The starting design was a 92-residue minibinder set against the 10 kDa chaperonin, with two of its strands paired to strands of the target.

Target sequence: MKAVGLYLIVEKEKQGAQKTEGGLLIAENAREDIRYAKASVISAGADIVGIKAGDAIYYDRHAGHSIELDNKVYNVIKAQDVVVIL

Starting sequence: GLKAKLIKVAPGERAKIDLDANAELYVFPMDKDSGYTVDDVIKEVKKDKGVDLSEIKDLLKELAKDAELLIVAVDKKGNVQIQAVPASSSHQ

In silico complex, binder last:
């Protein structure tokens, strides 16, 4: 997969509903975390600075577009939709 | 000649690529601020995969006219699928 310009192709990580019941990590402000998705960067467009394939990020989960290839779902977002680079 | 499938994605729907999992996907920005044109799409795909989309250039221009993204998928057999994704206007 190859993103062009300022676009990222990302794959969401499994999070949220599968957190443990003892949840020190999940007890705080969980509703605010719902807006953002954690993802791995599959491809970063050549014009992007500071984000590369293999990075883990948080981005606005309402942004961008979904692509399905061979029953796998990927998301295409803009670099501006990224809020945290891990 | 060229075997290409051209699709306009409905607003809010997912672009479904029905080619082999080994197909190479290119995501081109088509908005005016990106600076990308249909000619850039043709040039990049030809350079990278040797597939010449120039014979459908007018169809590509029409397809890209209202698109925010142009997704180009090319498999190893030379099958091409092009999907135009409209701007997401409902992000308020």
């Amino acid at each position: 997969m190859k993103a062009v310009g300022l676009y990222l192709i990302v794959e969401k990580e499994k999070q949220g509903a599968q957190k443990t019941e003892g949840g020190l990590l999940i007890a705080e402000n969980a509703r605010e975390d719902i807006r953002y998705a954690k993802a791995s960067v599959i491809s970063a467009g050549a014009d992007i600075v500071g984000i590369k394939a293999g990075d883990a990020i948080y981005y606005d989960r309402h942004a961008g577009h979904s692509i399905e290839l061979d029953n796998k779902v990927y998301n295409v977002i803009k670099a501006q939709d990224v809020v945290v680079i891990l | 000649g060229l075997k290409a499938k051209l699709i306009k994605v409905a607003p809010g729907e997912r672009a479904k690529i029905d080619l082999d999992a080994n197909a190479e996907l290119y995501v081109f920005p088509m908005d005016k601020d990106s600076g990308y044109t249909v000619d850039d799409v043709i040039k990049e795909v030809k350079k990278d995969k040797g597939v010449d989309l120039s014979e459908i250039k007018d169809l590509l221009k029409e397809l890209a006219k209202d698109a925010e993204l142009l997704i180009v998928a090319v498999d190893k057999k030379g099958n091409v699928q092009i999907q135009a994704v409209p701007a997401s206007s409902s992000h308020q």

All structures and binding changes described here were predicted by a computational model, not observed. Binder Ala15 and Ile17 made backbone hydrogen bonds along target Ser66 to Glu68, while binder Leu25 and Val27 paired with target Lys2. Binder Leu25, Val27, Leu69 and Ile71 covered a largely nonpolar target surface that included Met1, Tyr7, Ile9, Ile67 and Val76. Each step altered the best design so far, called the parent sequence.

## Step 1: Leu19

Binder leucine 19, a loop residue that only grazed target Leu69, was changed to phenylalanine. The change was predicted to be neutral and was not kept. The ring made the same marginal contact, so its extra surface probably went unused.

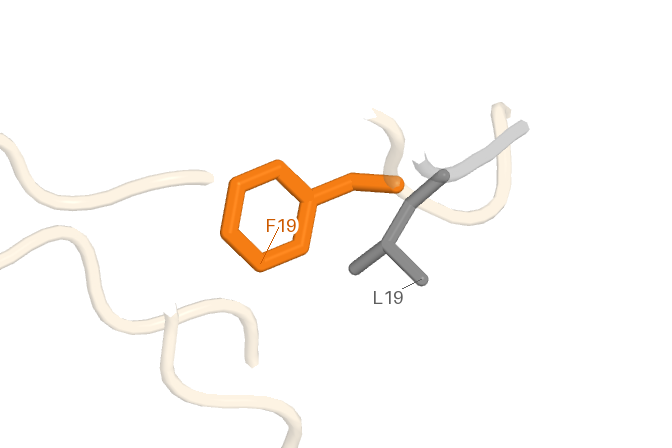
Leucine 19 to phenylalanine, with the old side chain gray and the new one orange; target residues, blue elsewhere, are too distant to appear. In every panel, a dashed line is a polar contact in that particular model; the text follows the consensus of the predictions, so the two can differ.

## Step 2: Leu25

Binder leucine 25, lying against target Met1 and Leu69, was changed to glutamine. This was predicted to weaken binding, and leucine stayed. No reliable pose emerged, but a polar amide plausibly suited these nonpolar neighbours poorly.

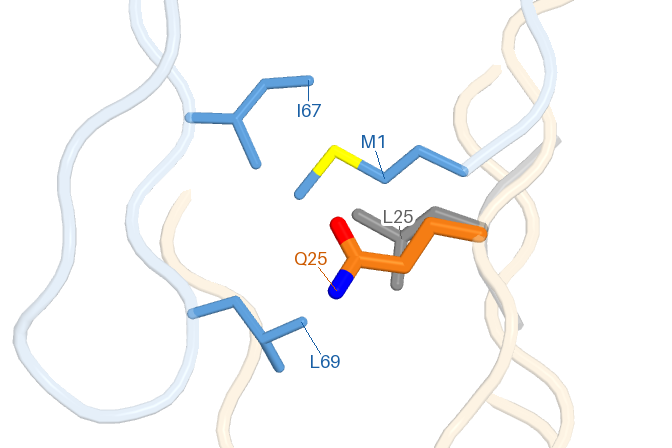
Leucine 25 to glutamine, overlaid on the parent's pose beside target Met1, Ile67 and Leu69.

## Step 3: Leu69

Binder leucine 69, which contacted target Tyr7, His65 and Val76, was changed to methionine. By the model, the variant was more likely to bind, and it became the parent sequence. Methionine kept the same partners, while binder Val27 and Glu68 gained contacts with target Tyr7, and binder Tyr36 with target Gly5. The flexible, unbranched side chain may have let the surfaces settle closer.

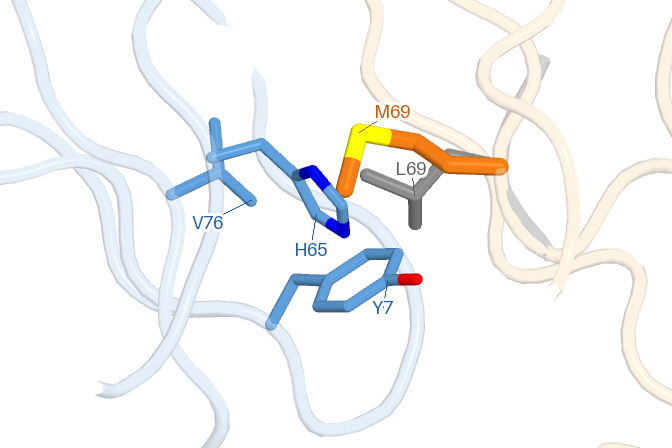
Leucine 69 to methionine, with target Tyr7, His65 and Val76.

## Step 4: Tyr26

Binder tyrosine 26, a strand residue resting on target Lys2, was changed to isoleucine. Predicted to strengthen binding, the change was carried forward. Isoleucine still met Lys2, although binder Glu24 lost its hydrogen bond to target Met1, and binder Leu25 its contact with target Leu69. The contacts did not explain the gain; the preference of beta-branched residues for strands might.

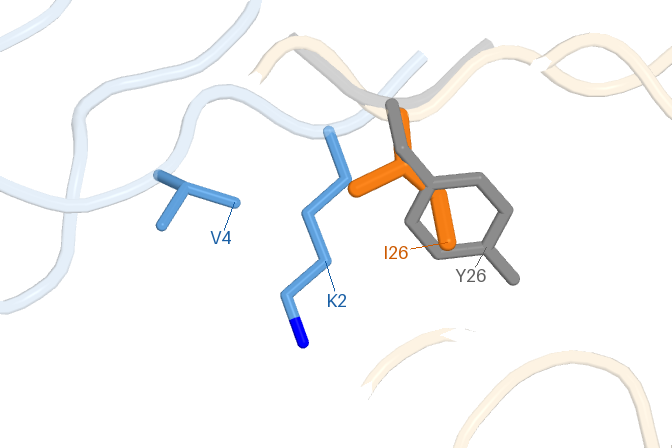
Tyrosine 26 to isoleucine, with target Lys2 and Val4.

## Step 5: Ala21

Binder alanine 21, in a loop touching target Asp70, was changed to proline. Predicted binding was about the same, so alanine remained. Proline preserved the contact, suggesting that the loop tolerated stiffening without profiting from it.

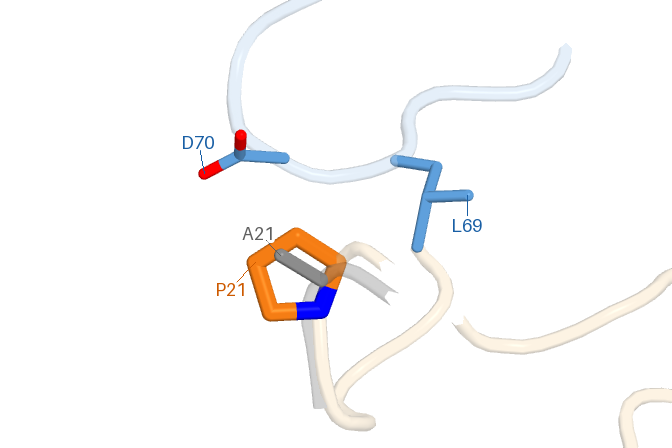
Alanine 21 to proline, with target Leu69 and Asp70.

## Step 6: Leu25

Binder leucine 25, whose side chain still met target Met1, was changed to lysine. The model rated this variant far less likely to bind, and it was dropped. Its pose was uncertain, but burying a charge among nonpolar residues was probably costly.

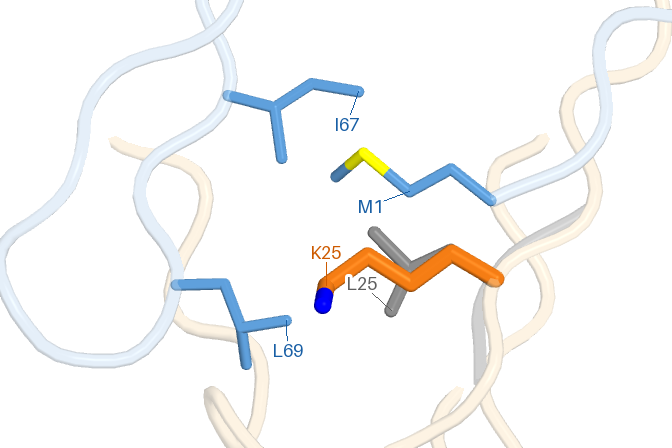
Leucine 25 to lysine, overlaid on the parent's pose beside target Met1, Ile67 and Leu69.

## Step 7: Pro29

Binder proline 29, seated against target Val4 and Tyr7, was changed to aspartate. The change was predicted to be deleterious and was discarded. Aspartate kept Tyr7 and formed a salt bridge with target Lys78, but it lost Val4, and binder Asp31 lost its own bridge to that lysine. A nonpolar contact had apparently been given up merely to exchange one ion pair for another.

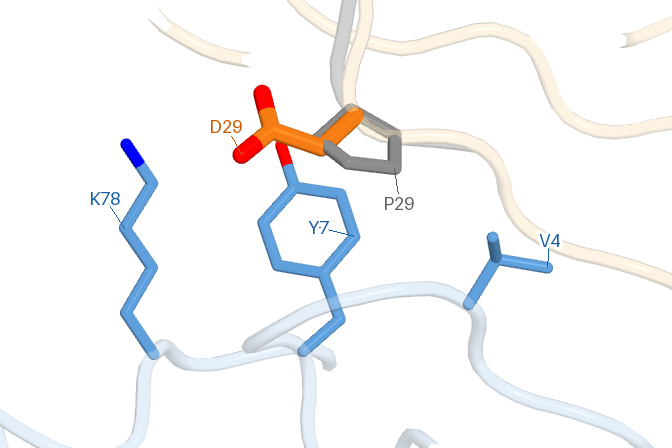
Proline 29 to aspartate, with target Val4, Tyr7 and Lys78.

## Step 8: Ile26

Binder isoleucine 26, in contact with target Lys2, was changed to valine. The model found little difference, and isoleucine was retained. Valine also reached Lys2, consistent with beta-branching mattering more here than one methylene group.

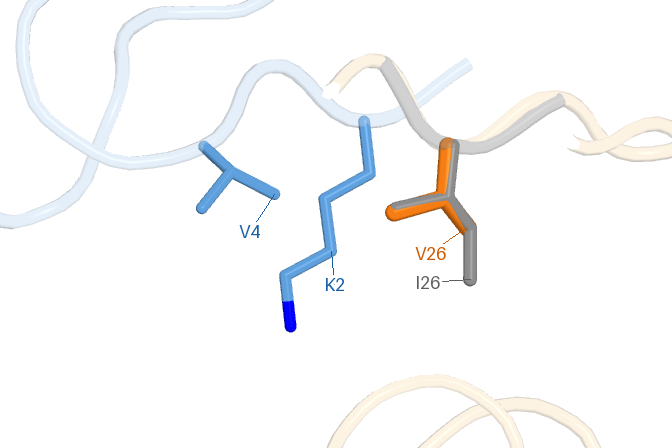
Isoleucine 26 to valine, with target Lys2 and Val4.

## Step 9: Glu44

Binder glutamate 44, a helix residue salt-bridged to target Lys2, was changed to aspartate. The predicted effect was neutral, leaving the parent sequence in place. The shorter acid made no stable target contact, which suggested that the bridge contributed little.

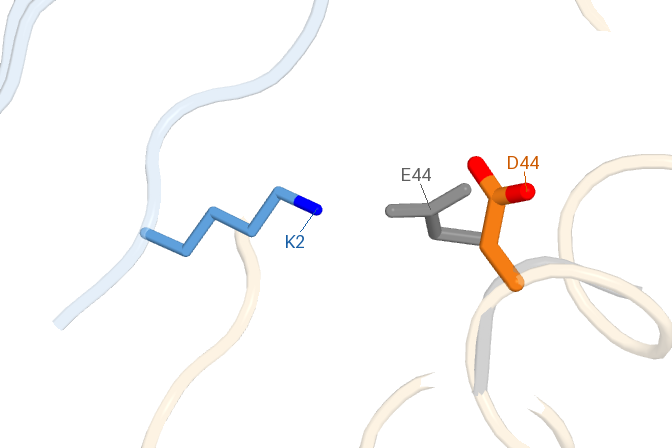
Glutamate 44 to aspartate, with target Lys2.

## Step 10: Glu44

Binder glutamate 44, still paired with target Lys2, was next changed to isoleucine. The variant was about as likely to bind, by the model, and was not adopted. Isoleucine only brushed target Val4, so even the charge at this position seemed dispensable.

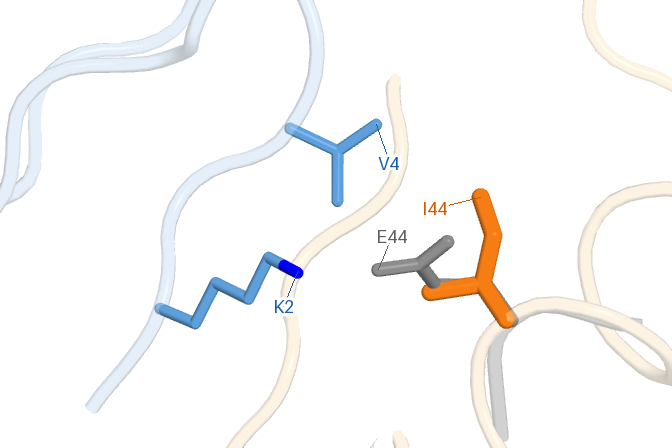
Glutamate 44 to isoleucine, with target Lys2 and Val4.

## Step 11: Arg14

Binder arginine 14 was changed to tyrosine. This loop arginine had lain across target Ser66, Ile67, Glu68 and Val73, forming a salt bridge with the glutamate. Predicted binding held steady, and arginine stayed. Tyrosine kept only Ser66 and Val73; either the lost contacts mattered little, or gains elsewhere, such as binder Leu25 meeting target Leu69, offset them.

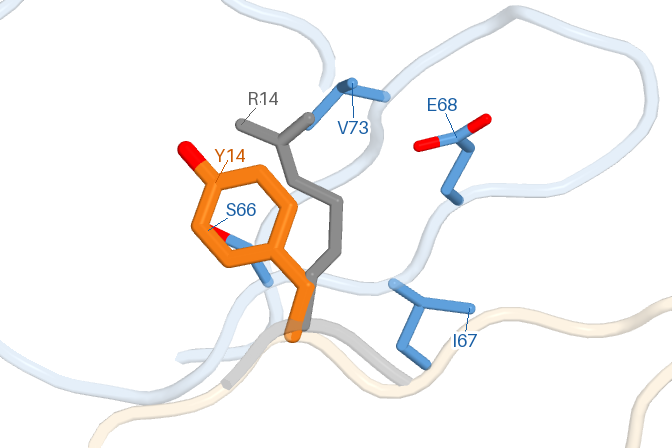
Arginine 14 to tyrosine, with target Ser66, Ile67, Glu68 and Val73.

## Step 12: Met69

Binder methionine 69, set among target Tyr7, His65 and Val76, was changed to tyrosine. The change was predicted to weaken binding greatly and was rejected. Tyrosine touched the same residues, and binder Glu68 even gained a salt bridge to target Lys78, so the contacts offered no explanation. A rigid, hydroxyl-bearing ring may have fitted poorly where leucine and methionine were accommodated.

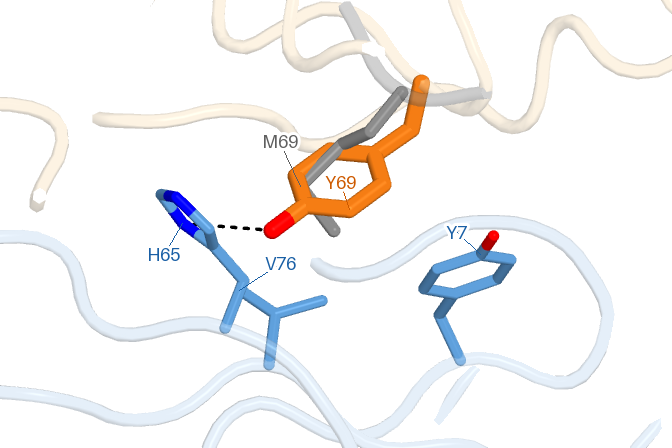
Methionine 69 to tyrosine, with target Tyr7, His65 and Val76.

## Step 13: Leu25

Binder leucine 25, adjoining target Met1, was changed to methionine. This was predicted to be beneficial and gave the new parent sequence. Methionine kept Met1 and the backbone pairing with target Lys2, and also reached target Ile67, while binder Val27 met target Ala3. Better nonpolar packing probably outweighed the losses elsewhere, which included the salt bridge from binder Arg14 and a backbone bond from binder Ala15.

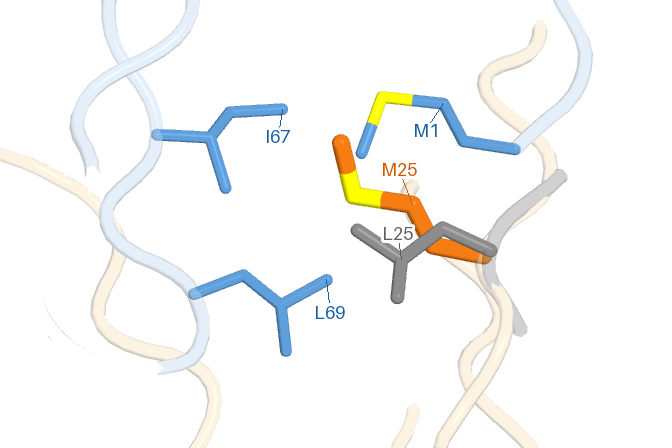
Leucine 25 to methionine, with target Met1, Ile67 and Leu69.

## Step 14: Arg14

Binder arginine 14, now hydrogen-bonded to target Ser66 and touching Ile67, Glu68 and Val73, was changed to valine. The model favored neither residue, so the parent sequence stood. Valine contacted target Ser66 through Glu68, and binder Ala15 regained its backbone bond to Ser66, but binder Val27 lost target Ala3 and Ile9. These shifts may have cancelled out.

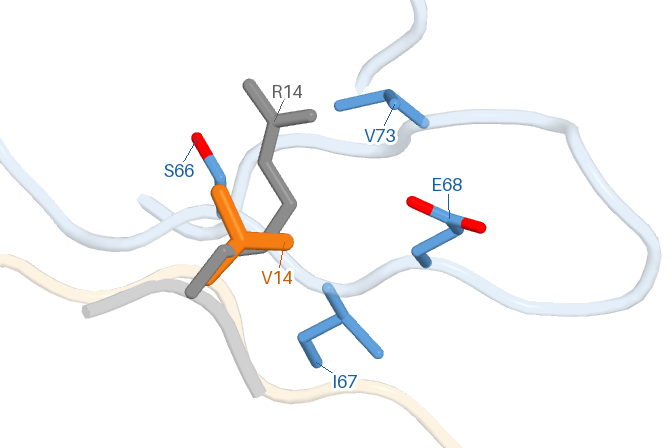
Arginine 14 to valine, with target Ser66, Ile67, Glu68 and Val73.

## Step 15: Met25

Binder methionine 25, lodged against target Met1 and Ile67, was changed to tyrosine. Predicted binding fell sharply, and methionine was retained. The variant could not be placed with confidence, but the ring was plausibly too bulky, or its hydroxyl too polar, for this site.

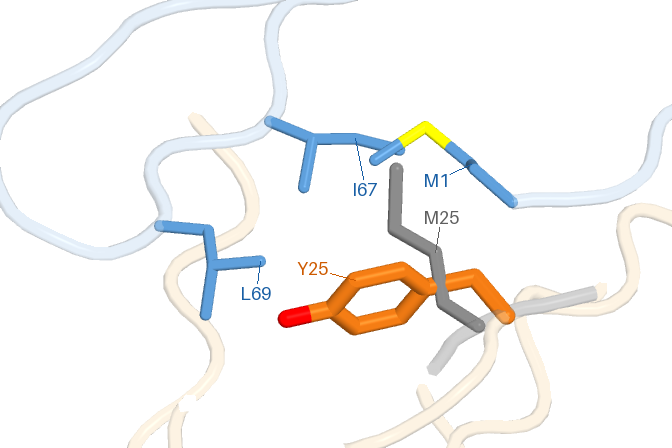
Methionine 25 to tyrosine, overlaid on the parent's pose beside target Met1, Ile67 and Leu69.

## Step 16: Leu19, Glu44, Lys49 and Val85

Four binder changes came together: leucine 19 to phenylalanine, glutamate 44 to isoleucine, lysine 49 to alanine and valine 85 to alanine. Leu19 and Lys49 had no persistent target contact, Glu44 paired with target Lys2, and Val85 touched target His65. The combination was predicted to strengthen binding and was kept.

Phe19 lightly touched target Leu69 and Asp70, Ile44 grazed target Val4, Ala85 scarcely reached target His65, and Ala49 had no steady partner. Binder Ala15 and Ala21 gained backbone hydrogen bonds to target Ser66 and Asp70, respectively, while some packing on target Ala3 and Ile67 was lost. No single change could be credited, and the first two had been predicted neutral alone in earlier parent sequences.

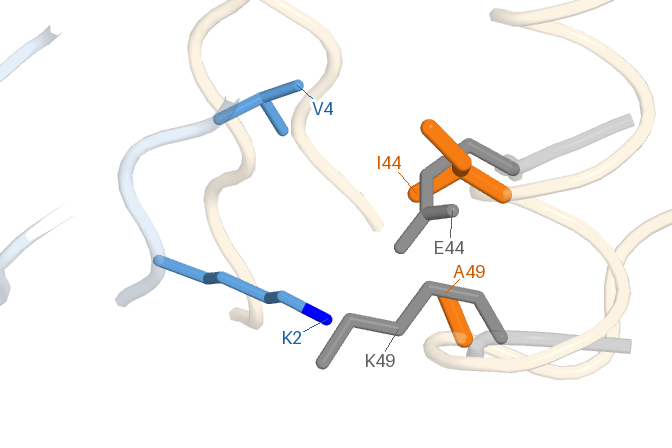
Glutamate 44 to isoleucine and lysine 49 to alanine, with target Lys2 and Val4.

## The resulting design

The best design came from step 16 and was, by the model, far more likely to bind than the start, with a confidently predicted interface. It carried Phe19, Met25, Ile26, Ile44, Ala49, Met69 and Ala85.

Final sequence: GLKAKLIKVAPGERAKIDFDANAEMIVFPMDKDSGYTVDDVIKIVKKDAGVDLSEIKDLLKELAKDAEMLIVAVDKKGNVQIQAAPASSSHQ

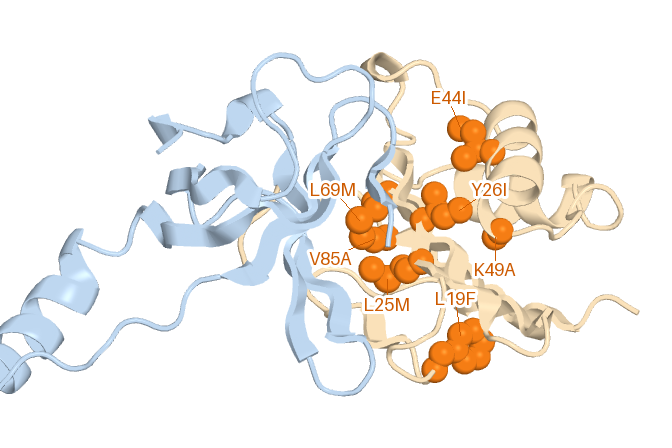
The final complex, with the target pale blue, the binder pale orange and side chains that differ from the start as orange spheres.

The predictions favored a binder that paired its backbone with target Lys2 to Val4 and Ser66 to Glu68 and covered the adjoining surface with nonpolar side chains. Binder positions 25 and 69 were the most sensitive of those tested: both did best with flexible methionine and much worse with tyrosine, and position 25 also disfavored glutamine and especially lysine. A beta-branched residue was preferred at binder position 26, and proline over aspartate at 29, beside target Val4 and Tyr7. Binder Val27 and Ile71 also packed on this surface but were never varied.

Salt bridges from binder positions 14 and 44 appeared dispensable, although binder Asp48 paired with target Lys2 in the final model. Overall, the predictions favored close nonpolar packing at the centre of the interface, without added charge or aromatic bulk there.